The target was the replication control protein PrgN.

Target sequence: MRIKNYVYSHAINAFIIGYLGMSVEVFCELYNFKQGTLSSWVTREREVADLPVSFLYALSLAAGEPMDQVYNRLCVYEEEYKNYRKLASKKKKKYLDTE

Starting nanobody, numbered sequentially along its chain: EVQLVESGGGVVQPGGSLRLSCAASGFIFDFYNMYWYRQAAGIERELIAAIDFKGNTDYVDSVKGRFTISRDNSENTMYLQMNSLRAEDTGLYYCARPFAIVDHVDDPDLIRSWGQGTLVTVSS

Every structure and every effect on binding described here was computed, and none was measured.

The first variant changed isoleucine 101 to methionine in the binder's CDR3. The isoleucine lay against the target's helical residues Tyr77, Glu80, Tyr81 and Tyr84, and its backbone hydrogen-bonded to that of target Tyr8. The replacement was predicted to be neutral, so the starting sequence remained the working design. Methionine kept those contacts and also leaned on Tyr8, which suggests that another sizeable nonpolar side chain could do the same job.

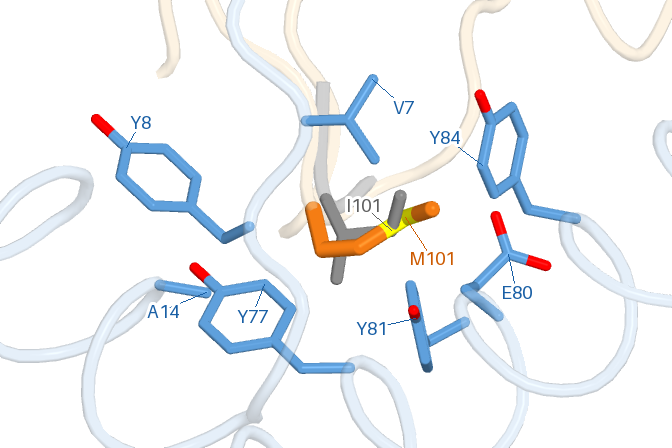
Isoleucine 101 to methionine, with the old side chain in gray, the new one in orange and target residues, including Tyr8, Tyr77, Tyr81 and Tyr84, in blue. Each close-up shows one of several predicted models, with close polar atoms joined by dashes; the text follows the consensus of the predictions, so the two can differ.

In CDR1, the replacement of isoleucine 28 to threonine altered a residue that only grazed target Asn72 and Val76. This variant scored about level with the working design and was not kept. Threonine made no lasting contact with the target, and there had probably been little to lose at so peripheral a position.

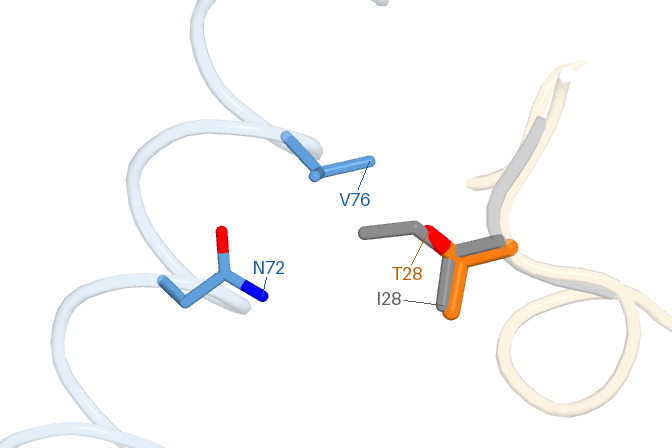
Isoleucine 28 to threonine, beside target Asn72 and Val76.

The next variant combined phenylalanine 31 to tyrosine in CDR1 with phenylalanine 53 to tryptophan in CDR2. The first ring had rested on target Arg73 and Val76, the second on target Tyr19. The modelled interface improved, and both replacements entered the working design. Each new ring kept the same partners, while binder Val102 gained contact with target Val7. The larger aromatics may have covered the surface more fully, but neither could be credited separately.

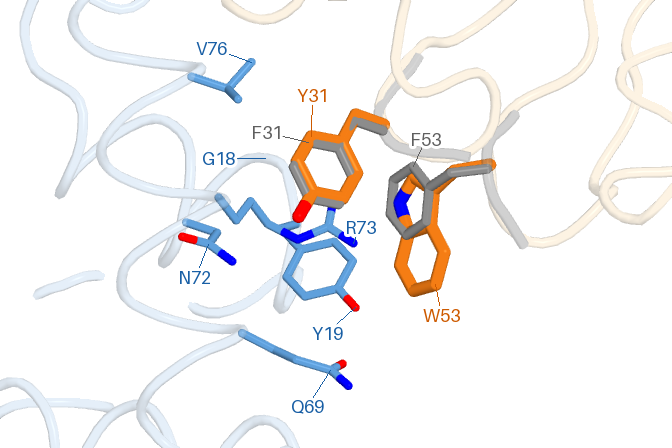
Phenylalanine 31 to tyrosine and phenylalanine 53 to tryptophan, near target Tyr19, Asn72, Arg73 and Val76.

Isoleucine 101 to threonine followed. In the working design, the isoleucine sat among target Ala14, Tyr77, Glu80, Tyr81 and Tyr84. The variant was predicted to bind more weakly and was set aside. Threonine held the backbone bond to target Tyr8, but its side chain reached only Ala14 and Tyr77, and binder Leu47 lost touch with target Met1. A small, polar residue probably left this largely aromatic pocket underfilled, where isoleucine and methionine had enough bulk.

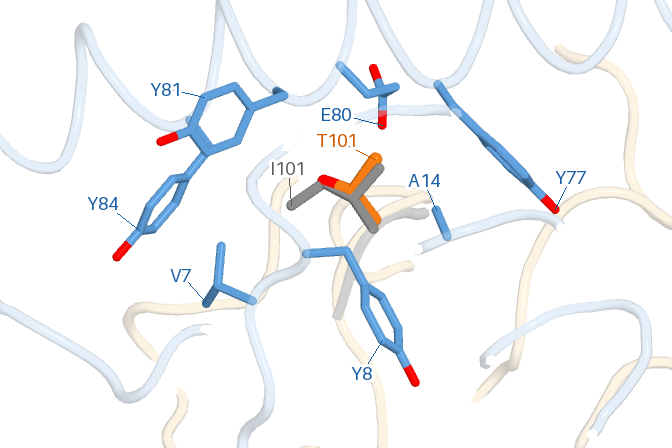
Isoleucine 101 to threonine, among target Tyr8, Ala14, Tyr77, Glu80, Tyr81 and Tyr84.

Farther along CDR3 came histidine 104 to leucine. The histidine had touched Lys4 in the target's N-terminal segment and shared a backbone hydrogen bond with target Asn5. This variant came out ahead in the prediction and became the working design. Leucine nestled against target Met1, Arg2 and Ile3, and its backbone bonded to both Lys4 and Asn5. Binder Asp103 gained a salt bridge to Lys4 while losing its packing against target Tyr8, and binder Val105 met Asn5. The nonpolar side chain seems to have helped the loop lie more closely along the target's N-terminus.

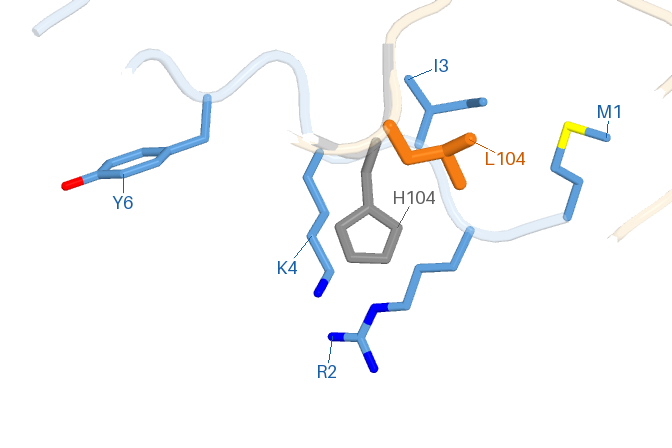
Histidine 104 to leucine, with target Met1, Arg2, Ile3, Lys4 and Tyr6.

Alanine 100 to tyrosine enlarged a CDR3 residue that lay against target Tyr77 and Glu80 and hydrogen-bonded to Glu80 through its backbone. The modelled interface deteriorated sharply, and alanine stayed. Tyrosine touched the same residues but lacked the backbone bond. Elsewhere, binder Tyr31 lost a hydrogen bond to target Asn72, and binder Leu110 parted from target Val7. There was probably too little room for a ring where the loop ran so close to the helix.

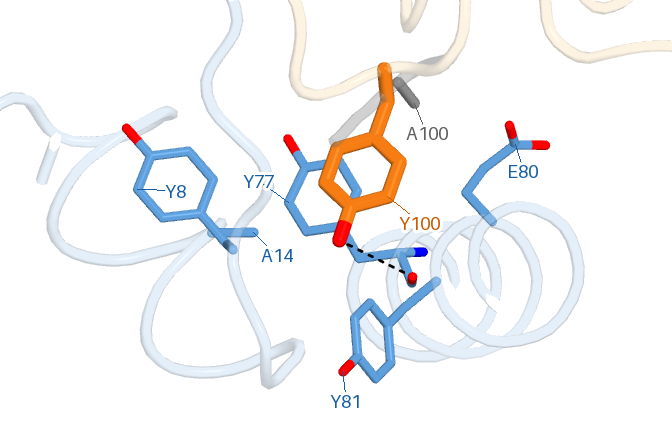
Alanine 100 to tyrosine, near target Tyr77, Glu80 and Tyr81.

The neighboring replacement, phenylalanine 99 to histidine, involved a ring that spanned target Asn83, Tyr84 and Leu87. It was predicted to be strongly deleterious and was not adopted. Histidine contacted target Glu80 and Tyr84 but no longer reached Asn83 or Leu87. Its smaller, more polar ring was presumably a poor cover for the hydrophobic patch formed by Tyr84 and Leu87.

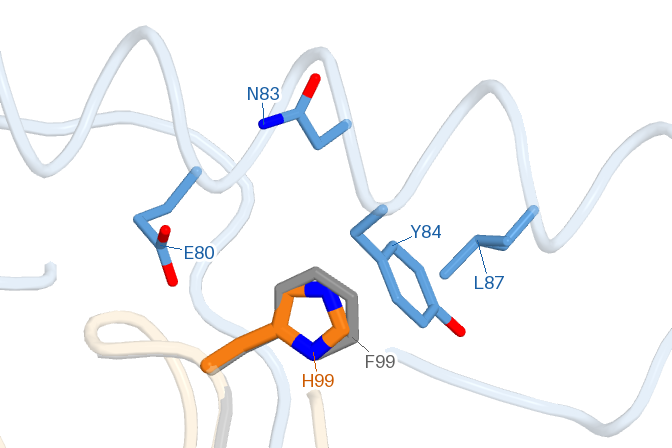
Phenylalanine 99 to histidine, with target Glu80, Asn83, Tyr84 and Leu87.

Another CDR3 variant changed aspartate 106 to methionine. The aspartate had touched target Ile3 and hydrogen-bonded to target Asn5 through both its side chain and its backbone. The variant scored far below the working design and was dropped. Methionine preserved the Ile3 contact and the backbone bond, but not the side-chain bond. Binder Leu104 also lost its contact with target Met1 and its backbone bond to Asn5, and binder Val102 left target Val7. The short carboxylate may therefore have helped align this whole stretch of the loop.

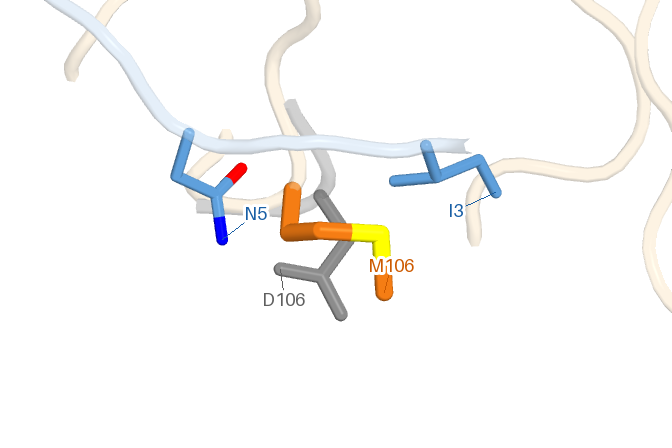
Aspartate 106 to methionine, beside target Ile3 and Asn5.

Back in CDR1, tyrosine 31 to glutamate exchanged a residue that hydrogen-bonded to target Asn72 and lay across target Arg73 and Val76. Predicted binding was much weaker, so tyrosine was retained. Glutamate merely brushed Arg73 and Val76. Binder Tyr59 gained a backbone bond to target Met1, and binder Asp103 regained packing against target Tyr8, without making up the difference. Despite the nearby positive charge, this site appeared to need the broad surface of a ring.

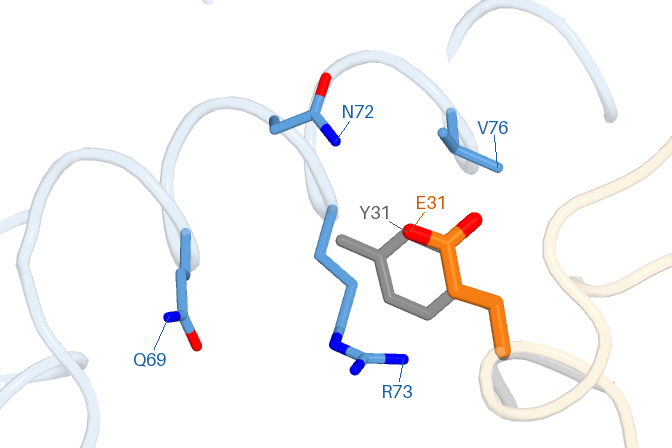
Tyrosine 31 to glutamate, near target Gln69, Asn72, Arg73 and Val76.

Tryptophan 53 to glutamine changed the CDR2 residue whose ring rested on target Tyr19. The replacement was predicted to be beneficial and was carried forward. Glutamine still touched Tyr19 and added hydrogen bonds to target Arg73 and Tyr77. Binder Lys54 also reached Tyr19, and binder Asp103 settled against target Tyr8. Meanwhile, binder Tyr31 traded its hydrogen bond with target Asn72 for simple contact, and binder Asp109 lost its packing against target Lys91. The likely advantage was a flexible amide, able to both donate and accept hydrogen bonds, which engaged polar groups that neither phenylalanine nor tryptophan had used.

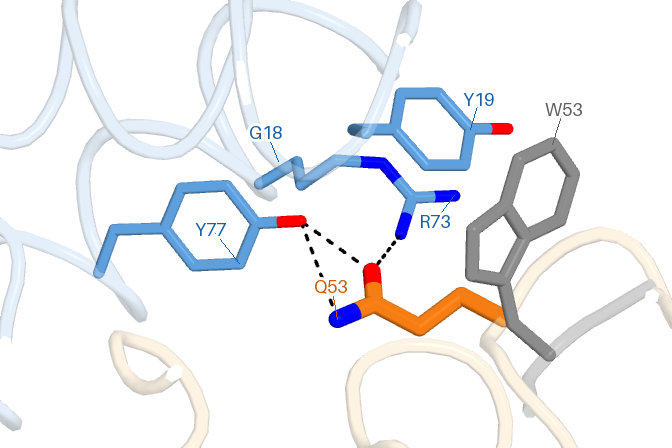
Tryptophan 53 to glutamine, with target Gly18, Tyr19, Arg73 and Tyr77.

Isoleucine 101 to leucine was then paired with aspartate 103 to isoleucine. Binder Ile101 now contacted target Val7, Ala14, Tyr77, Glu80 and Tyr81. Binder Asp103 lay against target Lys4 and Tyr8, with a salt bridge to the former, a hydrogen bond to the latter and a backbone bond to target Tyr6. The pair came out far behind in the prediction, and neither was kept. Leu101 preserved most of the pocket contacts, exchanging Val7 for Tyr8, whereas Ile103 touched Tyr6 and Tyr8 with none of the aspartate's polar bonds. Those losses plausibly contributed, although this variant alone could not apportion the cost.

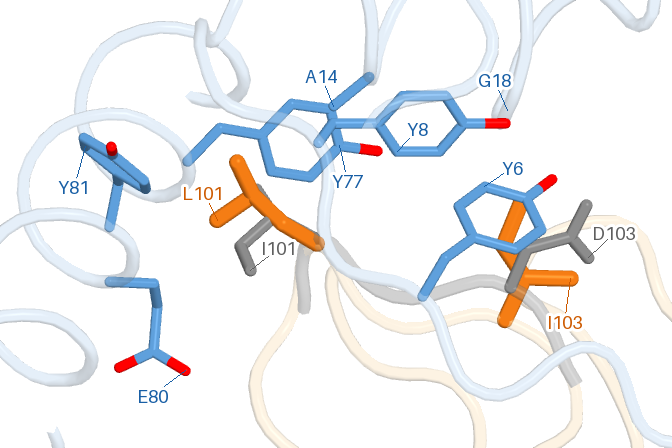
Isoleucine 101 to leucine and aspartate 103 to isoleucine, among target Tyr6, Tyr8, Ala14, Tyr77, Glu80 and Tyr81.

A different pairing joined aspartate 103 to tyrosine with valine 105 to tyrosine. The aspartate had engaged target Lys4, Tyr6 and Tyr8, and the valine had touched target Asn5. The modelled interface deteriorated, leaving the working design unchanged. Binder Tyr103 retained only the backbone bond to Tyr6, while Tyr105 still met Asn5. Binder Leu104 and Asp106 lost their backbone bonds to Asn5, and Leu104 left target Arg2, although binder Phe99 gained contact with target Glu80. The missing salt bridge, disturbance of the loop by bulky rings, or both could have been responsible.

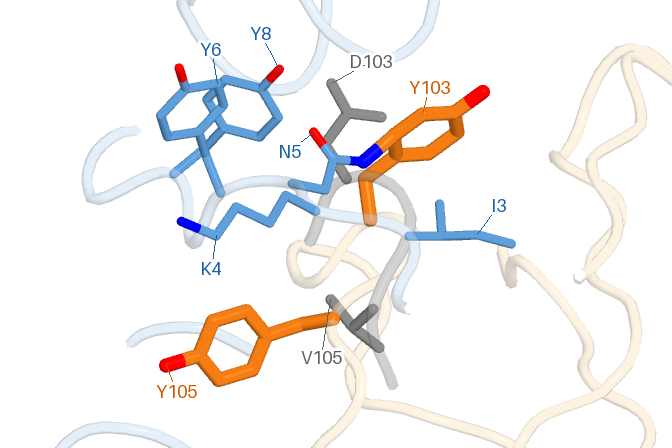
Aspartate 103 to tyrosine and valine 105 to tyrosine, along target Ile3, Lys4, Asn5, Tyr6 and Tyr8.

Aspartate 103 to isoleucine was also tried by itself, again exchanging the partner of target Lys4, Tyr6 and Tyr8. It scored below the working design and was discarded. This time isoleucine kept the backbone bond to Tyr6 and lay against Tyr6 and Tyr8, but the salt bridge and side-chain hydrogen bond were gone. Binder Val102 and Leu110 also lost contact with target Val7 and Asn5, respectively. Nonpolar contact apparently could not stand in for the carboxylate. The steeper fall when Leu101 was also present suggested that the leucine had added a cost in that combination.

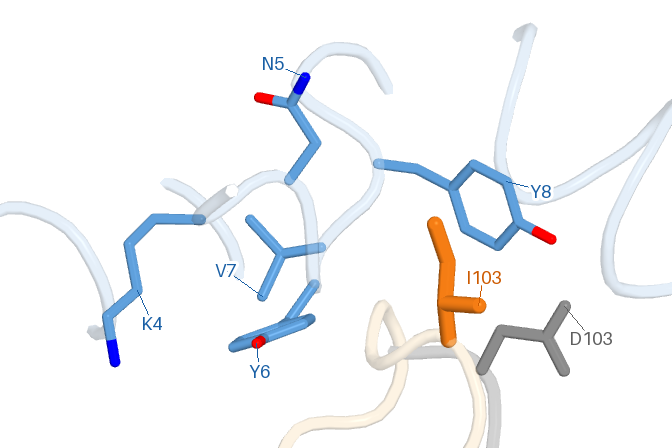
Aspartate 103 to isoleucine, beside the target segment from Lys4 to Tyr8.

With aspartate 103 to proline, the change involved both the side chain facing target Lys4 and Tyr8 and the backbone bonded to target Tyr6. The replacement was predicted to be deleterious, and aspartate remained. Proline, which has no backbone amide hydrogen to donate, touched Tyr6 and Tyr8 without forming polar bonds. Binder Val60 and Leu104 lost target Met1, and binder Val102 lost target Val7. Isoleucine alone had kept the backbone bond and still fallen behind, so the absent carboxylate was the more likely common cause at this position.

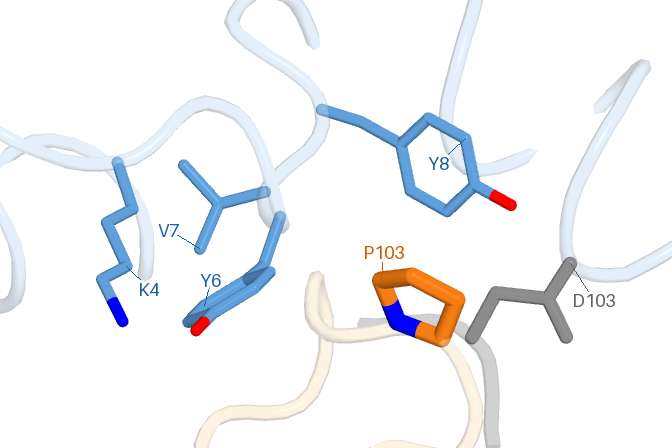
Aspartate 103 to proline, with target Lys4, Tyr6, Val7 and Tyr8.

Tyrosine 31 to aspartate was combined with phenylalanine 99 to leucine. The tyrosine had covered target Asn72, Arg73 and Val76, and the phenylalanine target Asn83, Tyr84 and Leu87. The variant was predicted to bind far more weakly and was not taken forward. Binder Asp31 formed a salt bridge with Arg73 but gave up the ring's packing, and Leu99 reached only Tyr84. Binder Asp106 and Asp107 lost hydrogen bonds to target Asn5, and binder Ile101 left target Ala14, while binder Tyr59 gained a backbone bond to target Met1. The replacements were not separated, but the result agreed with the earlier signs that both positions preferred a large aromatic ring.

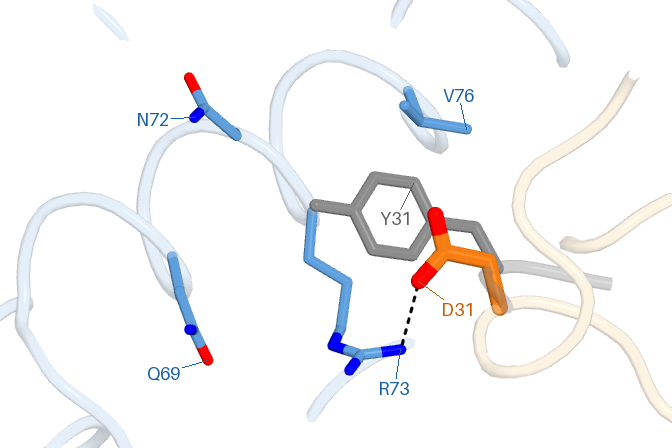
Tyrosine 31 to aspartate, near target Gln69, Asn72, Arg73 and Val76.

In CDR2, tyrosine 59 to phenylalanine removed the hydroxyl from a residue that made only glancing contact with target Met1. The modelled interface was essentially unchanged, and the working design kept its tyrosine. Phenylalanine was just as loosely associated with Met1, so the hydroxyl probably mattered little. Binder Asp103 lost its hydrogen bond to target Tyr8 at no evident cost, hinting that this bond was not the aspartate's main contribution.

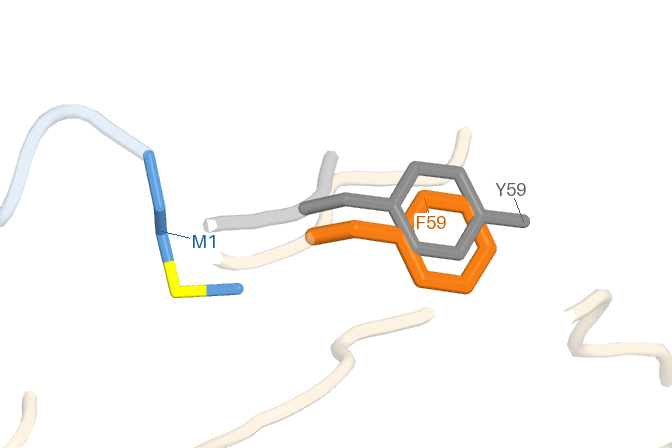
Tyrosine 59 to phenylalanine, beside target Met1.

The best design overall carried phenylalanine 31 to tyrosine, phenylalanine 53 to glutamine (by way of tryptophan) and histidine 104 to leucine. It came out far ahead of the starting nanobody in the prediction, and its interface was modelled with confidence.

Final sequence: EVQLVESGGGVVQPGGSLRLSCAASGFIFDYYNMYWYRQAAGIERELIAAIDQKGNTDYVDSVKGRFTISRDNSENTMYLQMNSLRAEDTGLYYCARPFAIVDLVDDPDLIRSWGQGTLVTVSS

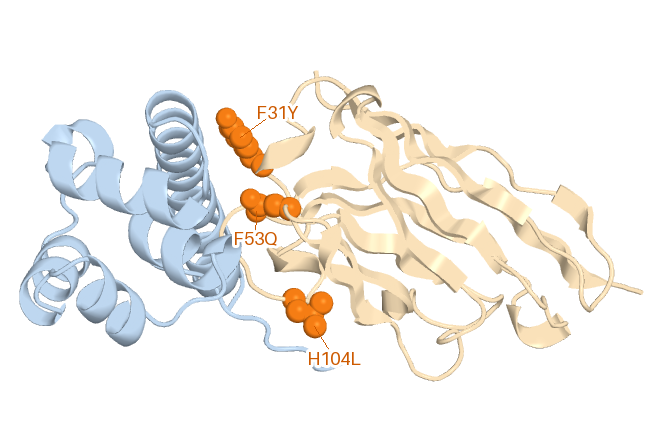
The whole final complex, with the target in pale blue, the binder in pale orange and the side chains that differ from the start as orange spheres.

Against PrgN, the predictions favored a binder whose CDR3 paired backbone to backbone with the target's N-terminal segment while also covering the adjacent helical surface. Along that segment, they favored leucine at binder position 104 against target Met1 to Ile3, flanked by aspartate at 103 for target Lys4 and aspartate at 106 for target Asn5. Toward the helices, they favored phenylalanine at 99 over target Tyr84 and Leu87, a small residue at 100 beside target Glu80, and isoleucine or methionine at 101 in the pocket lined by target Tyr77 and Tyr81. Outside CDR3, the preferred residues were an aromatic at 31 across target Arg73 and Val76, and glutamine at 53, touching target Tyr19 while hydrogen-bonding to Arg73 and Tyr77. Binder Tyr32 and Arg112 also made polar bonds to target Glu80, as binder Asp109 did to target Lys91, but these positions were never varied.

The predictions argued against an acidic residue at binder position 31, a smaller side chain at 99, a bulky ring at 100, a small polar residue at 101, and a nonpolar substitute for the aspartate at 103 or 106. The replacements at peripheral positions 28 and 59 made no appreciable difference to predicted binding.